Side-chain swaps in a minibinder for PhnH

The target was the phosphonate C-P lyase system protein PhnH from Aestuariivirga sp.

Target sequence: MIEHTFANVSVDSAQTFRAIMQAMARPGTRQPVNATLSAPEPLLDSTAATALTLCDFQTPIWLGPGLDHDNIQRYLRFHTGAPIVKQPHEALFALLLSGCDIPSPAQFAQGTHEYPDRSATLIVQATGLVGETVTLCGPGITMPRVFGVAELTQSFWSAMAINHAGFPLGVDAVFTAPGLIAALPRSTAIRLKEAV

Starting minibinder: DIYEALMDFLRKMSKKTIEEIIKALEDLPADEAEEKLEEIAEERGDDDLKELLEAYRDTWHDFKRLFIKGAKIVIKEEEEEEEE

Predicted complex (target, then binder):
Amino acid sequence: MIEHTFANVSVDSAQTFRAIMQAMARPGTRQPVNATLSAPEPLLDSTAATALTLCDFQTPIWLGPGLDHDNIQRYLRFHTGAPIVKQPHEALFALLLSGCDIPSPAQFAQGTHEYPDRSATLIVQATGLVGETVTLCGPGITMPRVFGVAELTQSFWSAMAINHAGFPLGVDAVFTAPGLIAALPRSTAIRLKEAV
Amino acid sequence: DIYEALMDFLRKMSKKTIEEIIKALEDLPADEAEEKLEEIAEERGDDDLKELLEAYRDTWHDFKRLFIKGAKIVIKEEEEEEEE
């Protein structure tokens, strides 16, 4: 049987997992992800690496607007075995595109007080982890940290602030861009910059 | 390095032992799963894992999922080595 990857799958998964752990431990920091996966467009290799590392046959995936392509569905099913679901609340992972409509965090699995791990993780693909739209505070953040993601709106950041207010319930987010990831766990407080 | 602490701990164990730990943790509430991991770290004398758990208990309350995912990665690495 011929392997269907062009890189060492175990090494790439471990390196991606390391980047995810660092991003979650230090929210808002940019962590390199160097996997080459030949992901089907418009899926970035960094997004694919994140999904292939985190998802498996037990973790349903919801694909948001802009990523709900047949070739992406086949790719994810082949590499993860994960079911592709039709409703956000059915998923443990959502792949989302920053320039498209993103459902409110409240529409995804929130977990419970005893089992916060039974919540969704939003994997939000962007063209860049850029801008100073918000300031982050909380565990893993020594000094308030400015953060931004291309094409995400103030309404997205407001919804994530509400998501944090529901702690320990809520969702976590991982943001992907070419060669990079960052994360925003639900434990991180978000302050929006004032409109000028 | 939190990754090195977790993966070094996991790589010291056999696939069978890791699978037993995953099974023991999967249905536990998050705080009980963390307590169980603290007990395992103490029993094995793993000061790095103990330090990891203390440093990140509030940052990533979903440490149970982190541990289980890291464990599955190590199992897959060991399976690939056995096939060579």

All structures here were computed, so every effect on binding is a prediction and not a measurement.

Step 1. The first swaps were p.Asp27Val + p.Lys72Asn. The binder's Asp27 had formed a salt bridge with target Arg118 and a backbone hydrogen bond to Tyr115, while its Lys72 had paired with target Asp56. The modelled interaction got weaker, and the starting design remained the incumbent, the best so far. Val27 kept only the backbone bond, and Asn72 found no lasting partner. Removing the charge pairs was the likely cost, though neither swap could be blamed separately.

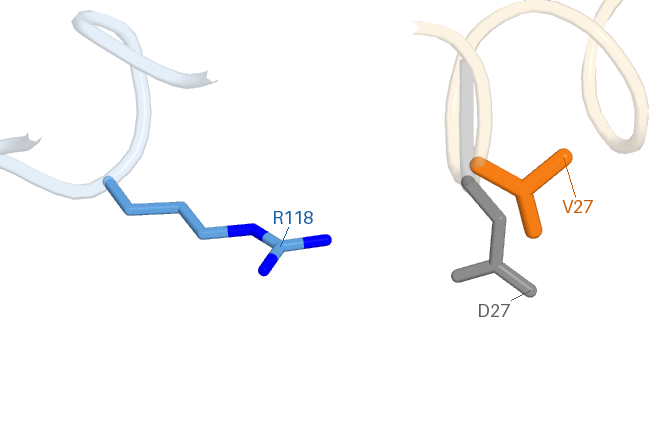
The p.Asp27Val swap beside target Arg118, with the old side chain in gray, the new one in orange and the target in blue. Here and below, any dashes link polar atoms that lie close in one sampled model; a bond that most other predictions lack is treated as absent in the text.

Step 2. In p.Glu4Asp, an acidic side chain on the binder's first helix was shortened. Glu4 had only grazed target Arg18. The modelled interaction was essentially unchanged, and the swap was not kept. Asp4 formed a salt bridge with Arg18, perhaps of little value because binder Asp1 already paired with that arginine.

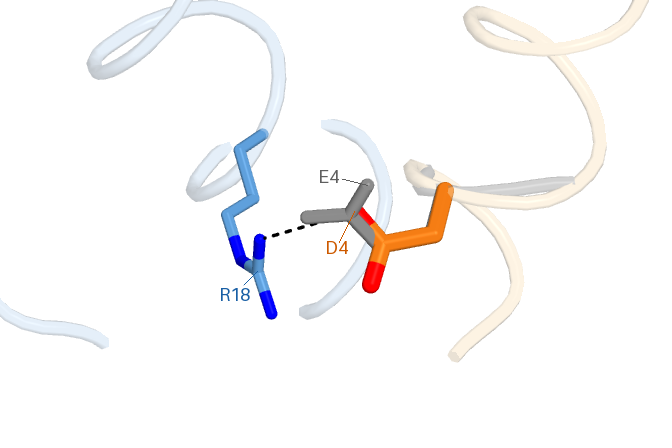
The p.Glu4Asp swap beside target Arg18.

Step 3. Next came p.Leu28Val + p.Arg65Gln. Leu28, in a binder loop, had brushed target Tyr115. Arg65, on helix 5, had hydrogen-bonded to the backbone of target Asp117 and Ser119 and to the Ser119 and Thr121 side chains, despite lying near the like-charged Arg186. The modelled interaction became much weaker, and the pair was rejected. No reliable bound arrangement emerged, so new contacts could not be assigned. Glutamine lacks the reach and the many hydrogen-bond donors of arginine, making position 65 the likelier cause, although the loop swap may have contributed.

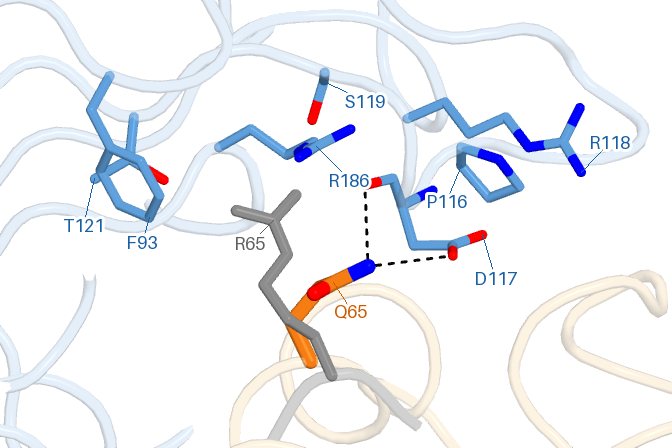
The p.Arg65Gln swap with target Phe93, Pro116, Asp117, Arg118, Ser119, Thr121 and Arg186.

Step 4. The swap p.Thr59Arg altered the binder loop before helix 5, where threonine had rested against target Pro139. A much stronger modelled interaction resulted, and this design became the incumbent. Arg59 still met Pro139, but also lay against target Ala25 and hydrogen-bonded to the backbone of Met24 and Ala25. Those residues end a helix, where free carbonyl oxygens suit a positive hydrogen-bond donor, and this probably explained the gain. Nearby, binder His61 reached target Pro168, and binder Asp62 gained contact with Pro185 and a hydrogen bond to Ser187. The binder's Asp27 lost its salt bridge to Arg118.

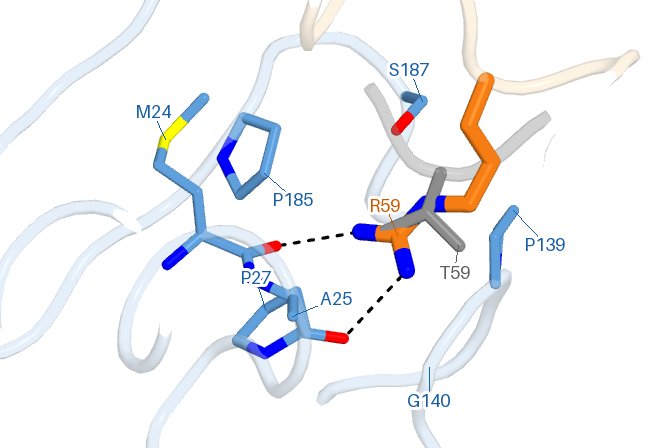
The p.Thr59Arg swap with target Met24, Ala25, Pro27, Pro139, Gly140, Pro185 and Ser187.

Step 5. In p.Ile2Met + p.Ile73Leu, the binder exchanged isoleucines that had touched target Met21 and Phe17, respectively. This weakened the modelled interaction, so the incumbent stood. Met2 lay against target Ala25 instead of Met21, while Leu73 still met Phe17. Binder Asp62 lost its hold on target Pro185 and Ser187. The new side chains were still hydrophobic, so altered shape may have shifted the fit, but their separate effects were unknown.

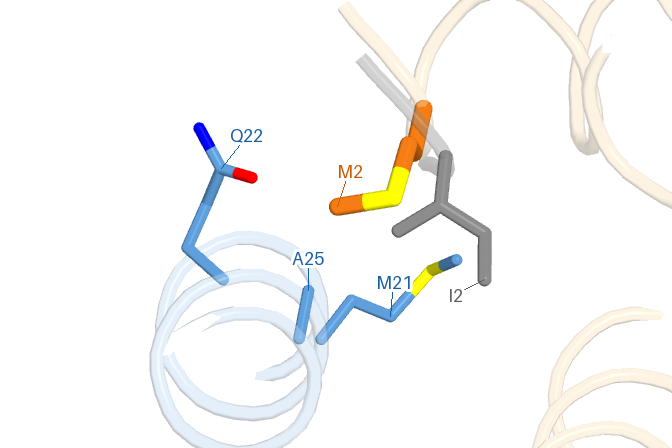
The p.Ile2Met swap with target Met21, Gln22 and Ala25.

Step 6. The pair p.His61Tyr + p.Lys69Arg changed binder helix 5. His61 had contacted target Pro116, Phe167 and Pro168. Lys69 had lain against target Phe17 and Leu54, hydrogen-bonded to the Leu54 backbone and paired with Asp56. The modelled interaction got stronger, and both swaps passed into the new incumbent. Tyr61 touched Pro116 and Phe167, and Arg69 preserved the lysine's contacts. A larger aromatic ring might have covered its patch better, or arginine might have held its polar partners more effectively. With no new partners, the contacts did not reveal which swap helped.

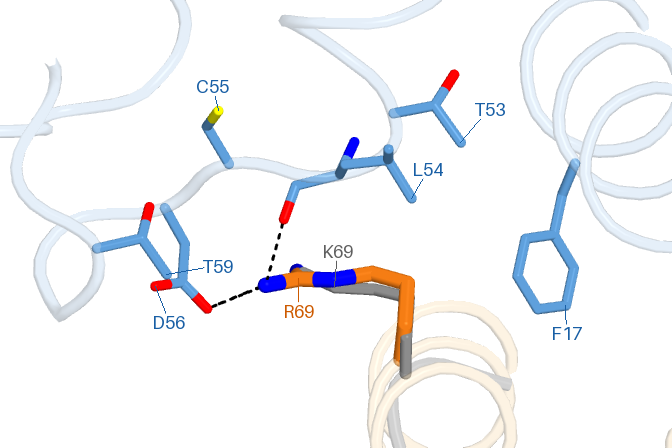
The p.Lys69Arg swap with target Phe17, Thr53, Leu54, Cys55, Asp56 and Thr59.

Step 7. The swaps p.Tyr3Glu + p.Ile73Met involved binder helices 1 and 5. Tyr3 had covered target Phe17, Arg18 and Met21, and Ile73 had also touched Phe17. The modelled interaction weakened sharply, and neither swap was retained. Glu3 lay against target Met21 and Gln22 and formed a salt bridge with Arg26, while Met73 met Ser13 and Phe17. Binder Asp1 and Ile2 lost their target contacts. Losing the aromatic ring plausibly unseated the start of helix 1, though this step did not isolate that effect.

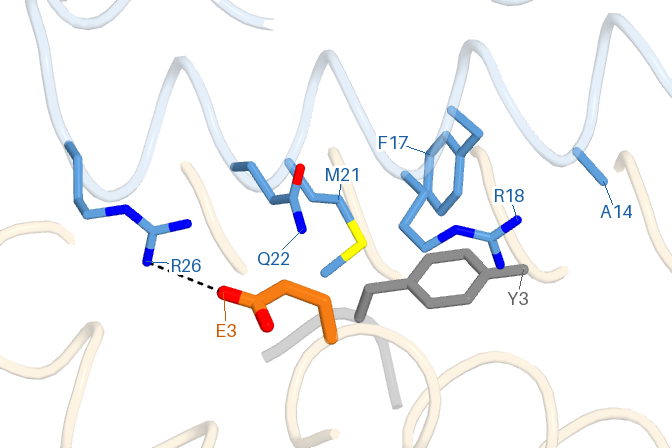
The p.Tyr3Glu swap with target Ala14, Phe17, Arg18, Met21, Gln22 and Arg26.

Step 8. With p.Asp1Ser + p.Leu6Phe, attention fell on the binder's N-terminal region. Asp1 had paired with target Arg18 and hydrogen-bonded to Gln22, and Leu6 had touched Met21. The result was a far weaker modelled interaction, leaving the incumbent in place. Ser1 kept the bond to Gln22 but could not form the salt bridge, and Phe6 contacted target Phe17 as well as Met21. The lost charge, crowding by the larger ring, or both could have been responsible.

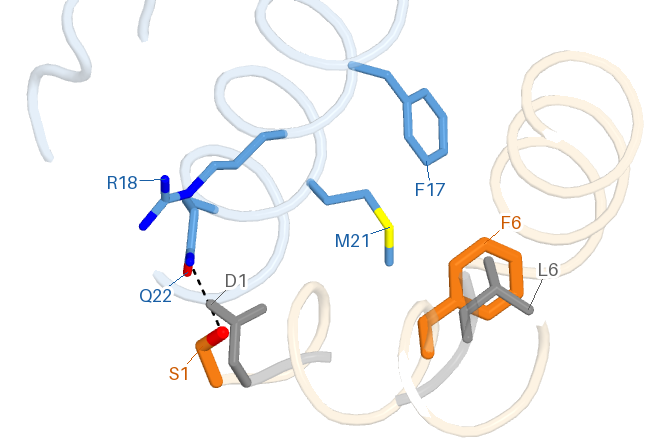
The p.Asp1Ser + p.Leu6Phe swaps with target Phe17, Arg18, Met21 and Gln22.

Step 9. Adjacent binder residues changed in p.Ile2Tyr + p.Tyr3Glu. Ile2 had touched target Met21, and Tyr3 had spanned Phe17, Arg18 and Met21. The modelled interaction got much weaker, and the design was set aside. Tyr2 made no persistent contact, and Glu3 met only target Met21 and Gln22. Farther off, binder Asp62 lost Pro185 and Ser187, and binder Phe63 lost Met24. A tyrosine at position 2 apparently could not stand in for the one at position 3.

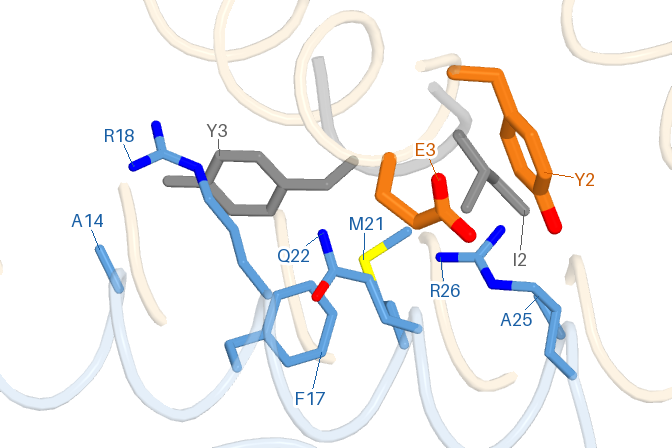
The p.Ile2Tyr + p.Tyr3Glu swaps with target Ala14, Phe17, Arg18, Met21, Gln22, Ala25 and Arg26.

Step 10. Here p.Tyr3Glu was made alone, replacing the binder ring that lay over target Phe17, Arg18 and Met21. By itself it made the modelled interaction much weaker, and it was rejected. Glu3 touched target Met21 and Gln22 and paired with Arg26, while binder Asp1 lost its salt bridge and binder Ile2 left Met21. A new charge pair seemingly could not repay the loss of broad aromatic packing. This swap could therefore have accounted for much of the decline in steps 7 and 9.

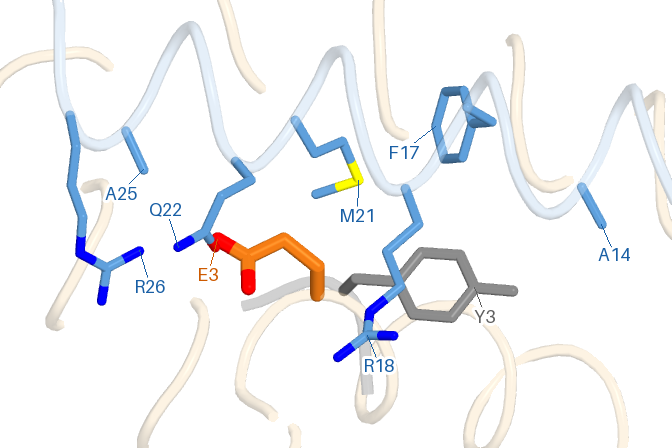
The p.Tyr3Glu swap with target Ala14, Phe17, Arg18, Met21, Gln22, Ala25 and Arg26.

Step 11. The swap p.Asp27Asn removed a charge from binder helix 2. In the incumbent, Asp27 held the target only through a backbone hydrogen bond to Tyr115. The modelled interaction stayed about level, and the incumbent was retained. Asn27 made the same bond. Since the salt bridge to target Arg118 had disappeared in step 4, the charge probably had little left to contribute.

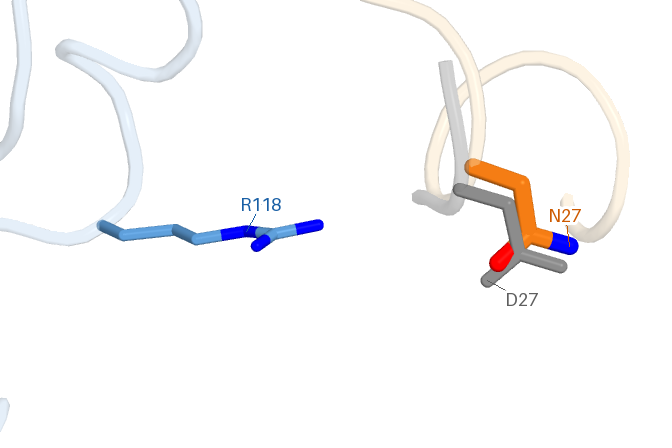
The p.Asp27Asn swap beside target Arg118.

Step 12. Near the binder's C-terminus, p.Glu83Arg reversed the charge of a residue with no regular target contact. No appreciable change in the modelled interaction followed, and the swap was dropped. Arg83 also found no partner, presumably because this end of helix 5 lay beyond the interface.

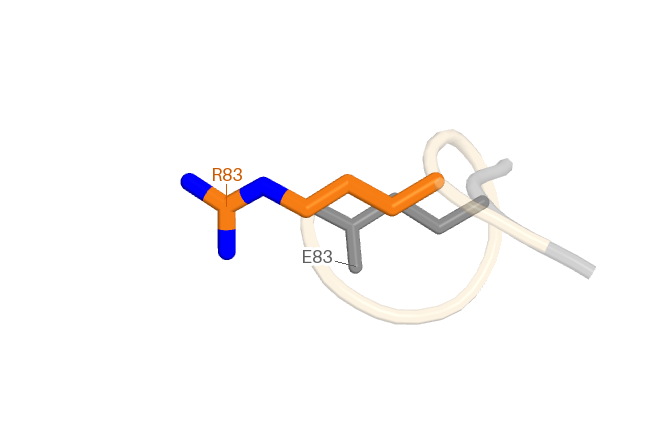
The p.Glu83Arg swap, with no target residue near enough to be drawn.

Step 13. The pair p.Glu26Thr + p.Ile73Val shortened side chains on binder helices 2 and 5. Glu26 had made a backbone hydrogen bond to target Arg118, and Ile73 had touched Phe17. The modelled interaction became substantially weaker, so neither was carried forward. Thr26 kept the backbone bond, but Val73 no longer held Phe17, and binder Phe63 came away from target Met24 and Ala25. Valine may have been too short, although threonine's poor helix-forming tendency could also have mattered.

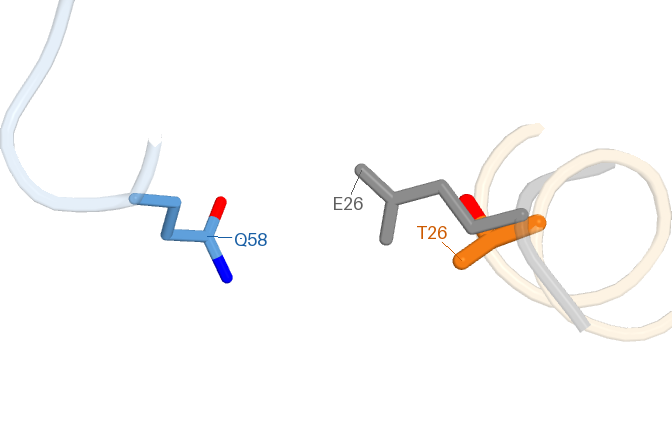
The p.Glu26Thr swap beside target Gln58.

Step 14. In p.Phe63Arg, arginine replaced a ring on binder helix 5 that had rested on target Met24 and Ala25. The swap greatly weakened the modelled interaction and was discarded. Arg63 had no stable contact, binder Glu26 lost its bond to target Arg118, and binder Asp62 lost Pro185 and Ser187. Arginine had suited the backbone of Met24 and Ala25 from position 59, but position 63 probably faced their nonpolar surface and needed a hydrophobic group.

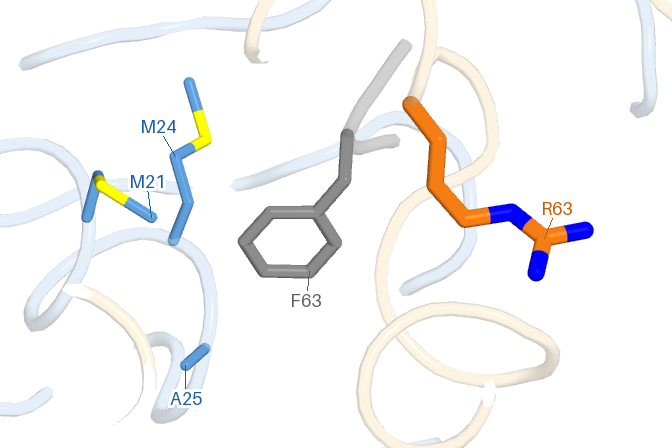
The p.Phe63Arg swap with target Met21, Met24 and Ala25.

Step 15. Alanines were introduced by p.Met7Ala + p.Pro29Ala. Met7, on binder helix 1, had touched target Phe17, and Pro29, in a binder loop, had lain against target Tyr115. The modelled interaction was far weaker, and the incumbent stayed. Ala7 made no lasting contact, and Ala29 met target Glu114 instead. Binder Glu26 again lost its bond to Arg118. Reduced cover of Phe17 or a more flexible loop might have explained the result.

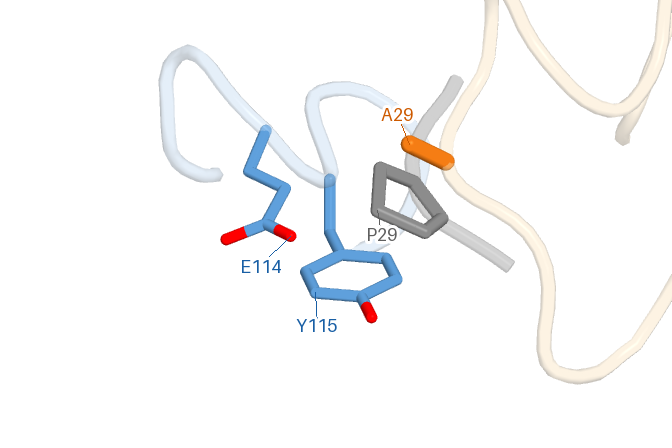
The p.Pro29Ala swap with target Glu114 and Tyr115.

Step 16. The swap p.Trp60Lys replaced a bulky binder residue that had no consistent target contact. The modelled interaction got weaker, and the swap was not adopted. Lys60 reached target Phe167, but binder Arg59 stopped packing against Ala25, and the hydrogen bonds from binder Asp1 and Glu26 disappeared. Tryptophan may have supported the binder's own structure, positioning residues that did touch the target.

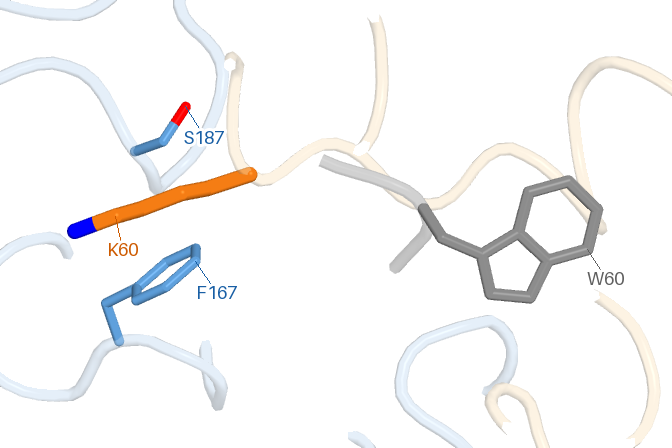
The p.Trp60Lys swap with target Phe167 and Ser187, with the old binder superimposed on the new pose.

Step 17. The swap p.Ala30Lys lengthened a residue on binder helix 3. Ala30 had touched target Pro116 and shared a backbone-to-backbone hydrogen bond with Glu114. A weaker modelled interaction followed, and the incumbent was kept. Lys30 preserved these contacts, yet binder Arg59 lost its hydrogen bonds to the target's Met24 and Ala25 backbone. Fitting a long side chain where the backbones met may have shifted the binder enough to disturb that anchor.

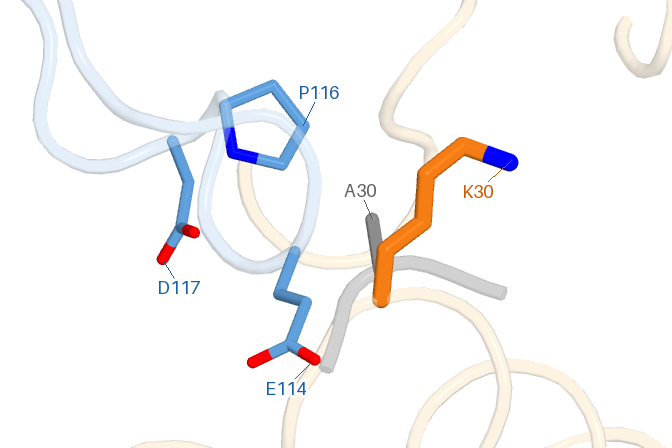
The p.Ala30Lys swap with target Glu114, Pro116 and Asp117.

The best design overall was the incumbent from step 6, carrying p.Thr59Arg + p.His61Tyr + p.Lys69Arg. Its modelled interaction was much stronger than that of the starting design, and its interface was predicted with confidence.

Final minibinder: DIYEALMDFLRKMSKKTIEEIIKALEDLPADEAEEKLEEIAEERGDDDLKELLEAYRDRWYDFKRLFIRGAKIVIKEEEEEEEE

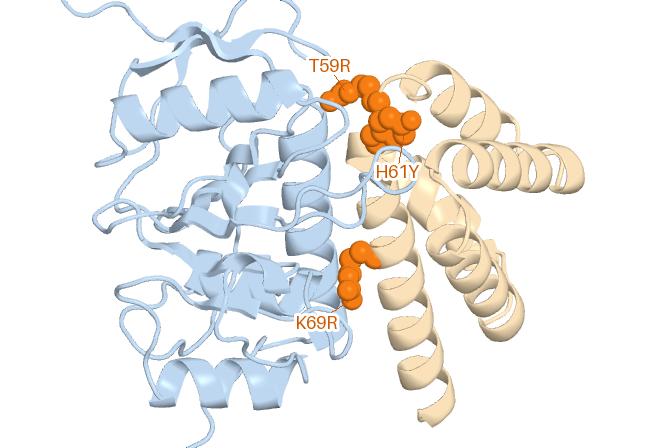
The final complex, with the target in pale blue, the binder in pale orange and the side chains that differ from the start as orange spheres.

The predictions favored hydrophobic cover for the target helix bearing Phe17, Met21, Met24 and Ala25. Binder Tyr3 and Phe63 had the clearest support, with Ile2, Leu6, Met7, Leu66, Phe67 and Ile73 completing the patch. Around it, they favored long hydrogen-bond donors on the binder: Arg59 at the end of that target helix, Arg65 at the backbone of target Asp117 and Ser119, and Arg69 at target Leu54 and Asp56. Binder Tyr61 lay against target Pro116 and Phe167, though its benefit was seen only together with Arg69. Paired swaps also suggested keeping the binder's Asp1 and Lys72 opposite target Arg18 and Asp56.

The predictions argued against putting charged residues in place of the aromatics at binder positions 3, 60 and 63, and against a long side chain like lysine at position 30. Conservative swaps at binder positions 4 and 27, and a charge reversal at position 83, offered no predicted gain.